A minibinder at the strand edge of a 2OG-Fe(II) oxygenase

The starting design is a 76-residue minibinder that lays its fourth strand alongside a strand of its target, a 2OG-Fe(II) oxygenase from Gammaproteobacteria.

Target sequence: MTENPIAQLTPVYFADLANAEAVNSALFDAFEREKHGADVRRTHLFAGRYENTYLPAGRIPELAPVSALAQATACRILDRTRLRQGFWFNEMHPGQRTTVHDHAEGNELLSAVYYVYCPEESGRLILHDDEAQVVVKPRPGLLVLFAPDLPHEVEINASRQTRLSIAFNFGPADDPA

Starting binder: GTILDDFENKEEFRKALLEVLEKGKAVVSYKDENGKEQTLKIERPDPDKPISFIFPGMNIILFLSLKIIEELLKEL

Binder residues Asn59, Ile61, Phe63 and Ser65 form backbone hydrogen bonds with the target's Lys137, Val135, Gln133 and Glu131, respectively. Nearby, the binder's Phe55 and Ile60 rest on target Leu9. All structures and outcomes here are computed, and none has been tested by experiment. Each round edits the reference, the best binder so far.

The first round makes T2S, I60W and I61F. Thr2 has no steady contact, Ile60 touches target Leu9 and Phe14, and Ile61 pairs with target Val135. In prediction, the mutant looks like a large step backward. Trp60 reaches the target's Val134 and Val136 but leaves Leu9, while Phe61 keeps the pairing. The rings may be too bulky here.

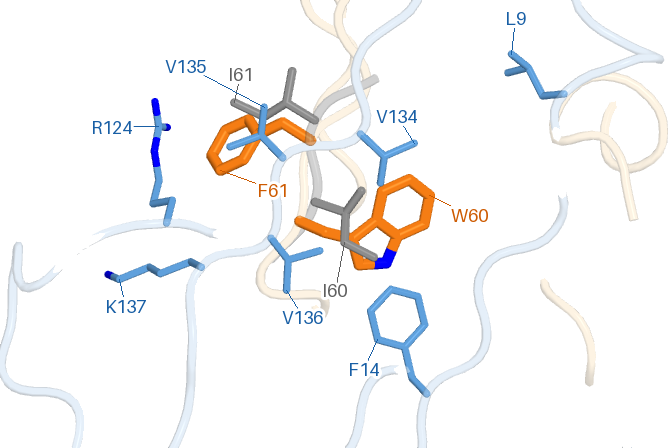
I60W and I61F near target Leu9, Phe14 and Val135, with old side chains gray, new ones orange and target residues blue. Dashes in these pictures mark polar contacts in a single prediction; the description keeps to bonds found in a majority of the models.

Next come F55M, M58F and L62A. Phe55 rests on target Leu9, Met58 on Ala7, and Leu62 grazes Thr10, Gln133 and Val134. The predicted interaction suffers badly. No reliable pose emerges, perhaps because the binder's hydrophobic face is reshaped in several places at once.

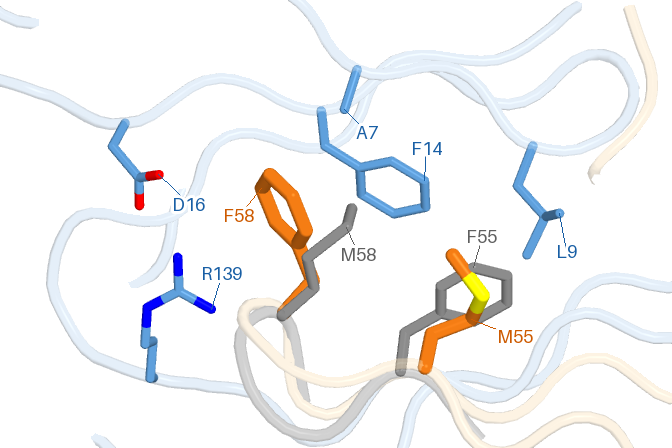
M58F and F55M near target Ala7, Leu9 and Phe14.

The binder is then changed by M58R, N59G and L73I. Met58 touches target Ala7, Asn59 pairs with and leans on Lys137, and Leu73 has no steady partner. No net effect on binding is predicted. Arg58 only brushes target Arg139, and Gly59 keeps the backbone bond, which needs no side chain. The start remains the reference.

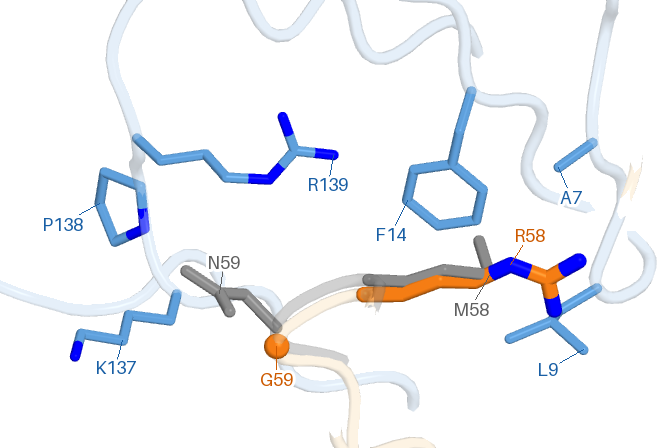
N59G and M58R near target Ala7, Lys137 and Arg139.

G1N, T2L, E33Y and F55I follow. Gly1 grazes target Gln8, Thr2 is free, Glu33 lies on Pro5 near the like-charged Asp16, and Phe55 covers Leu9. Predicted affinity is greatly reduced. The variant finds no dependable pose. Losing the Phe55 ring is again a suspect, though not an isolated one.

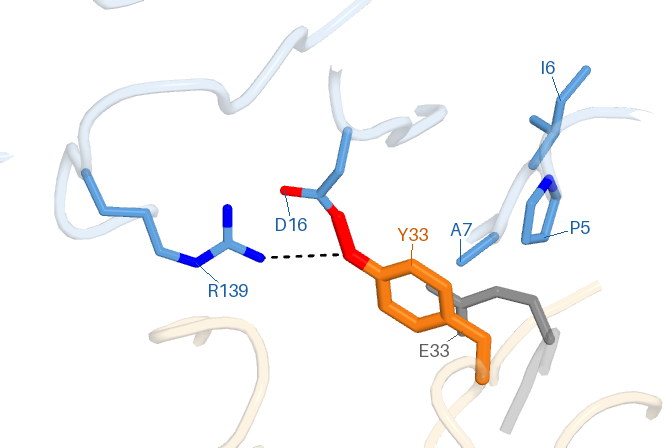
E33Y near target Pro5, Ala7 and Asp16.

The next round pairs E33D, at the residue beside target Pro5, with S65V, at the serine that hydrogen-bonds to target Glu131. Judged against the reference, the pair confers much weaker predicted binding. The pose becomes uncertain. Aspartate retains the negative charge and valine lacks a hydroxyl, and either could matter.

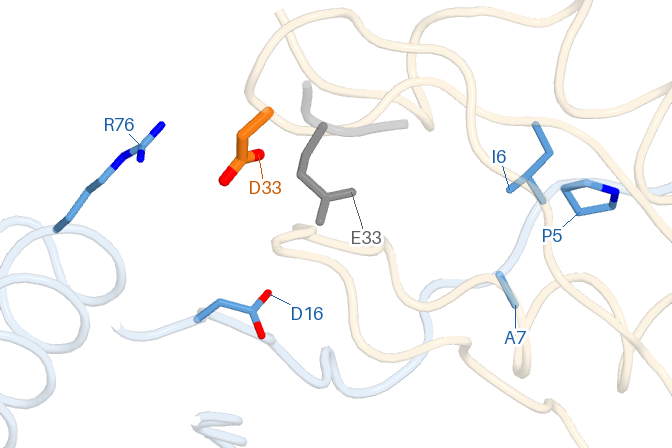
E33D near target Pro5 and Asp16.

T2P, E33A, N59G and I61T come together. Thr2 is free, Glu33 sits near target Pro5 and Asp16, and Asn59 and Ile61 pair with the target strand. The outcome is a predicted gain in binding, and this variant becomes the reference. Pro2 meets target Gln8, Ala33 touches Pro5 and Ala7, and both backbone bonds survive. Removing the charge near Asp16 plausibly helps, but the credit is shared.

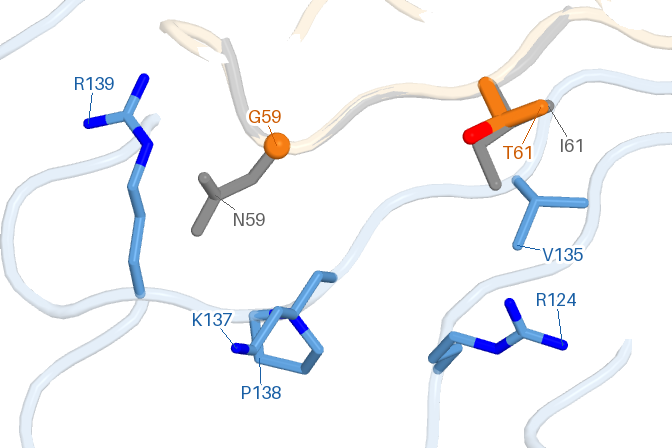
N59G and I61T near target Val135 and Lys137.

A33M and F63W enlarge the residue on target Pro5 and Ala7 and the ring on target Gln133 and Val135. The modelled mutant looks like a step backward. Met33 additionally reaches target Phe14, and Trp63 keeps the old partners, so the contacts do not explain the decline.

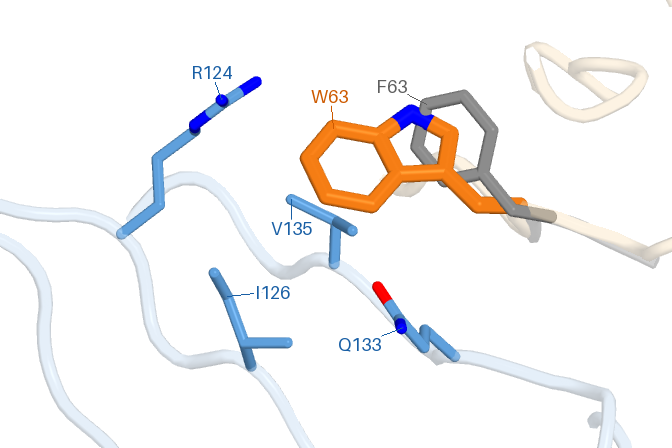
F63W near target Gln133 and Val135.

V20A and I68V trim two helical residues. Val20 has no steady target contact, while Ile68 touches target Glu131 and Ala132. The predicted interaction benefits, and both edits are carried forward. Val68 touches only Glu131, but the binder's Met58 and Leu62 now reach target Leu9, and Leu62 also meets Val134. The smaller side chains may let the binder settle closer.

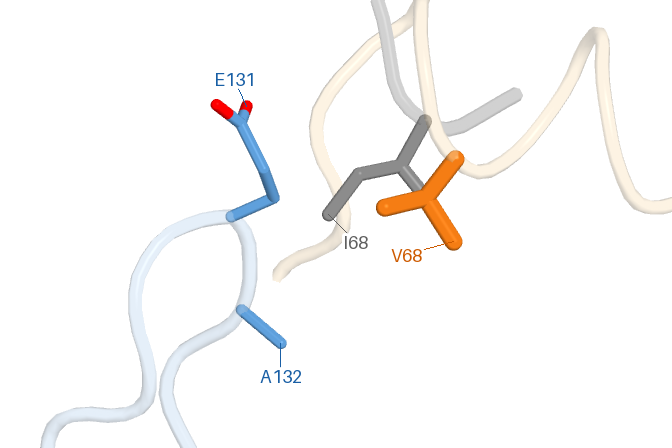
I68V near target Glu131 and Ala132.

The following round brings P2L, D6V and L62Y. Pro2 touches target Gln8 and Thr10, Asp6 is free, and Leu62 lies against Leu9, Thr10 and Val134. The prediction shows no net effect, and the reference stays. The pose shifts: binder residues 55, 58 and 62 all leave target Leu9, while Leu2 finds Phe14, possibly in compensation.

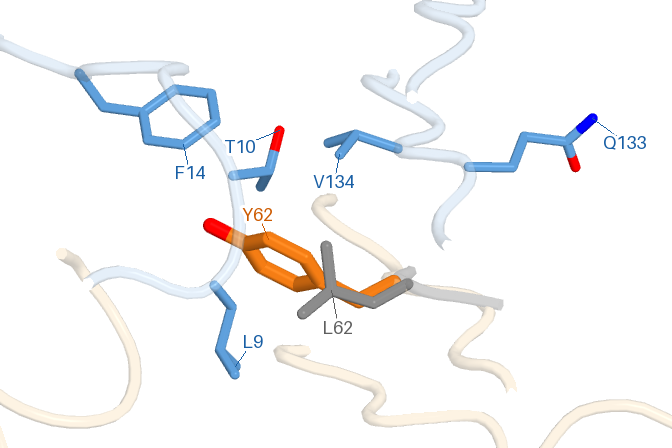
L62Y near target Leu9, Thr10 and Val134.

G1M, I60V and T61I are tried next. Gly1 is free, Ile60 contacts target Leu9, Phe14 and Val136, and Thr61 pairs with Val135. Computed affinity is essentially unchanged, so none is kept. Val60 holds the same partners and Ile61 the same backbone bond, suggesting that these similar β-branched residues can stand in for one another.

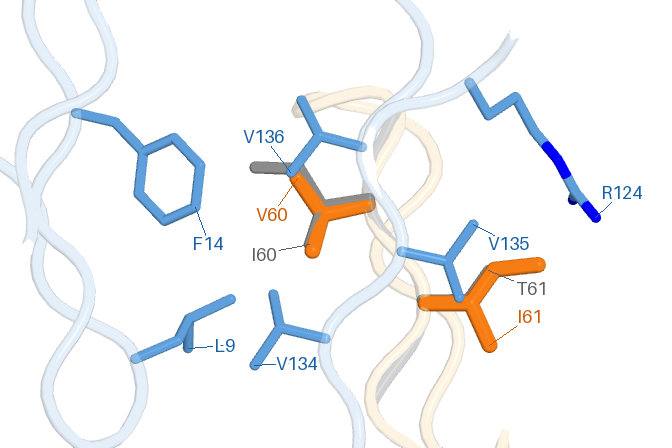
I60V and T61I near target Leu9, Phe14, Val135 and Val136.

Then come P2M, A33V and L64I. Pro2 touches target Gln8 and Thr10, Ala33 now only skims Pro5 through Ala7, and Leu64 rests on Ala132. Against the reference, they confer no real change in predicted binding and are set aside. Val33 sits more firmly on target Pro5 and Ala7, while Met2 and Ile64 make only glancing contact, so the effects may cancel.

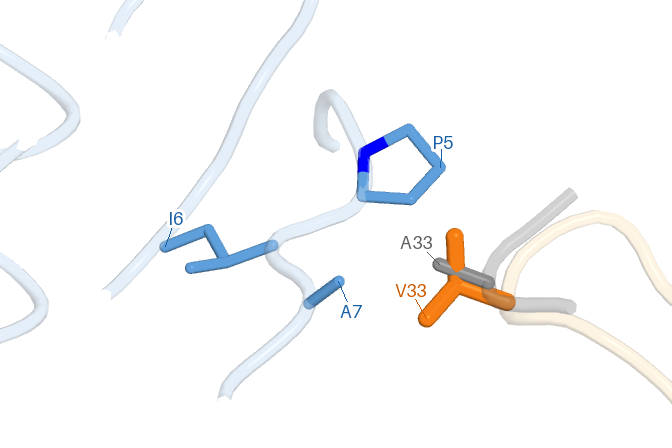
A33V near target Pro5, Ile6 and Ala7.

P2K, N34V, T61E and F63H follow. Pro2 meets target Gln8 and Thr10, Asn34 brushes Pro5, Thr61 pairs with Val135, and Phe63 covers Gln133 and Val135. The computed outcome is no real change, and the reference stands. Glu61 forms a salt bridge with target Arg124, but His63 leaves Val135 and the binder's Met58 and Leu62 leave Leu9. Polar gains seem to offset hydrophobic losses.

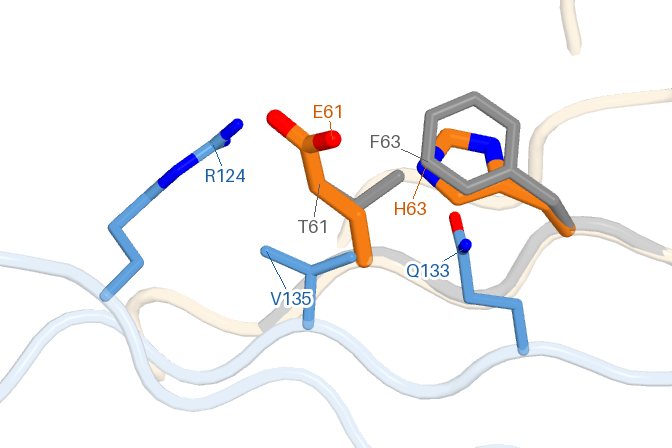
F63H and T61E near target Arg124, Gln133 and Val135.

Another round makes G59Q, T61L and K67F. Gly59 and Thr61 pair with target Lys137 and Val135, and Lys67 grazes Glu131. In the model, this mutant looks like a major setback. It docks differently, with Gln59 and Leu61 bonding to the backbone of target Phe14 and Val12. The binder's exposed strand edge can apparently pair elsewhere on the target.

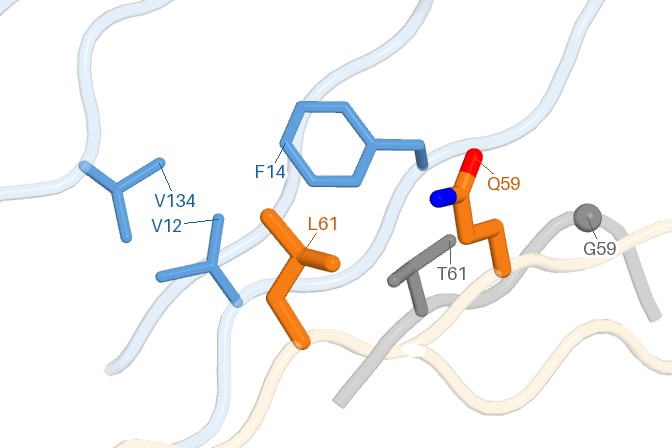
T61L and G59Q near target Val12 and Phe14, with the old binder laid onto the new pose.

I60M and V68I alter the residue on target Leu9, Phe14 and Val136 and the one on target Glu131. The modelled interaction suffers. Ile68 regains target Ala132, but the pose shifts, and the binder's Phe55, Met58 and Met60 all lose Leu9. Like tryptophan, methionine may be too long for position 60, though reversing I68V could also contribute.

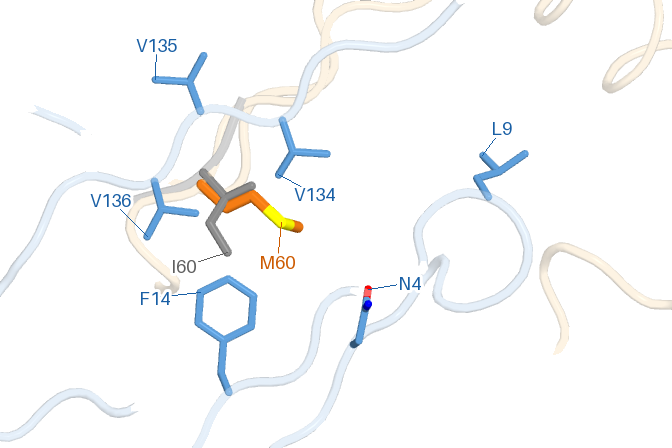
I60M near target Leu9, Phe14 and Val134.

The binder is next changed by D6L, P56E and I60V. Asp6 and Pro56 have no steady contacts, and Ile60 lies on target Leu9, Phe14 and Val136. What follows is a predicted enhancement, giving a new reference. Val60 keeps its partners, Leu6 brushes target Leu9, and the binder's Met58 gains a backbone hydrogen bond to target Arg139. Since I60V earlier appeared in a neutral round, the loop edits may be what matters.

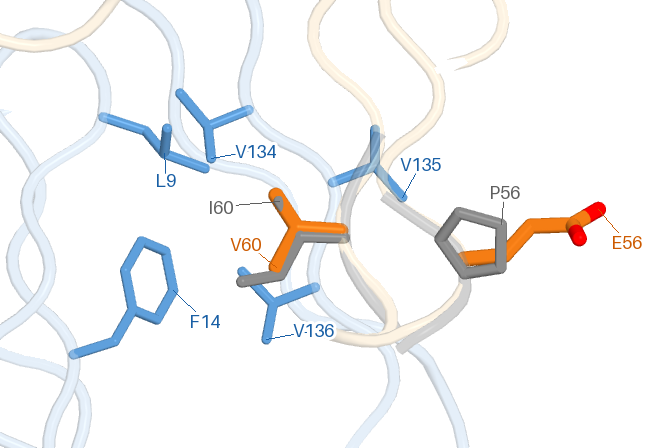
I60V and P56E near target Leu9, Phe14 and Val136.

P2A and S65A replace the proline on target Gln8 and the serine bonded to target Glu131. Predicted affinity falls sharply. Ala65 keeps the backbone bond but loses the side-chain one, Ala2 has no steady partner, and the binder's Ala33 and Val60 slip off target Ala7 and Leu9. Position 2 has tolerated other residues, so the missing hydroxyl is the likelier cause.

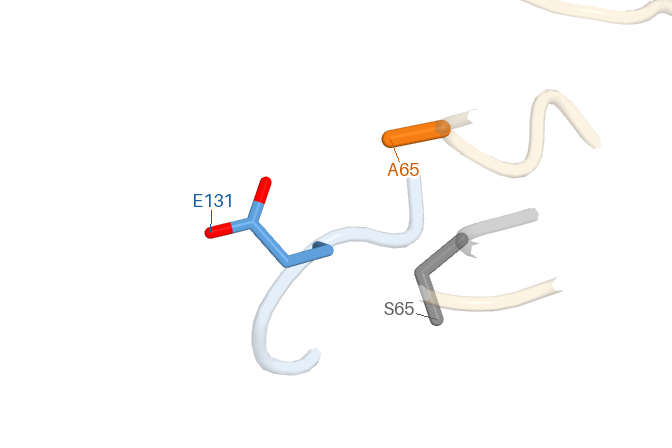
S65A beside target Glu131.

P2F, F55Y and G59E act on residues that meet target Gln8, Leu9 and Lys137, respectively. Compared with the reference, they confer greatly diminished binding in the model. Glu59 forms a salt bridge with Lys137, but the pose shifts, Tyr55 moves to target Phe14, and the binder's Met58 loses Leu9 and Arg139. The added hydroxyl may suit the hydrophobic patch poorly.

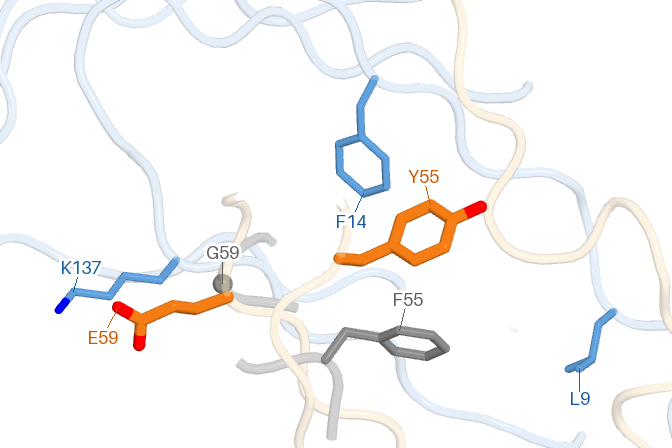
G59E and F55Y near target Leu9, Phe14 and Lys137.

N34G and L64M change a residue skimming target Pro5 and one resting on target Ala132. The outcome is a predicted loss of binding. Met64 only grazes Ala132, and although the binder's Lys67 gains a salt bridge with target Glu131, Ser65 sits less closely against it and Leu62 leaves Leu9. Isoleucine loosened the Ala132 contact without a net loss, so these wider changes may be responsible.

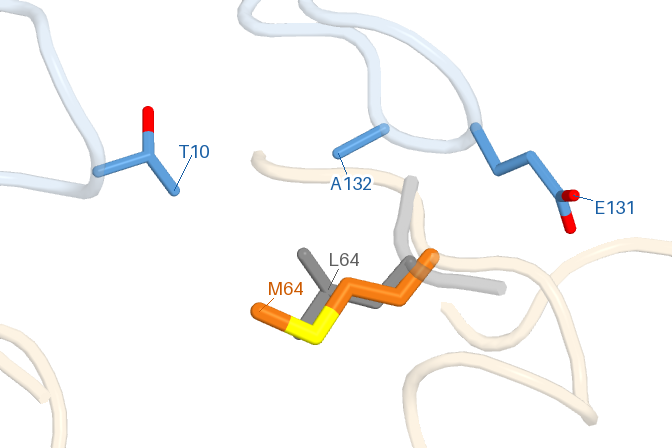
L64M near target Glu131 and Ala132.

The best design is the reference established by D6L, P56E and I60V, which also carries T2P, V20A, E33A, N59G, I61T and I68V. Its interface is confidently modelled, and its predicted binding is far better than that of the start.

Final binder: GPILDLFENKEEFRKALLEALEKGKAVVSYKDANGKEQTLKIERPDPDKPISFIFEGMGVTLFLSLKVIEELLKEL

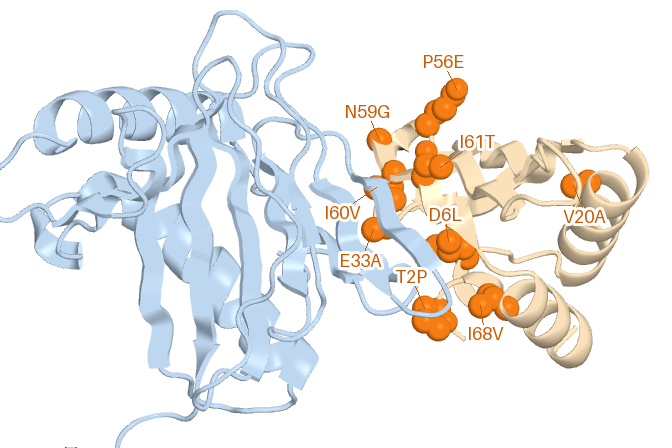
The final complex, with the target pale blue, the binder pale orange and side chains that differ from the start as orange spheres.

The predictions favor a binder whose positions 59, 61, 63 and 65 pair with the target backbone from Lys137 to Glu131. Glycine suffices at 59, threonine or isoleucine suits 61, phenylalanine at 63 covers target Gln133 and Val135, and serine at 65 offers Glu131 a hydroxyl. They also favor hydrophobic cover for target Leu9 and its neighbors, supplied by the binder's Phe55, Met58, Leu62 and a compact valine or isoleucine at 60. At the margins, they favor a small uncharged residue at binder position 33, leucine at 64 and valine at 68.

Although no edit was tried alone, the predictions argue against replacing the binder's Phe55 or Ser65, and against long or bulky side chains at 60. Added salt bridges bring no net predicted gain in the variants here, each of which also gives up some contact with target Leu9.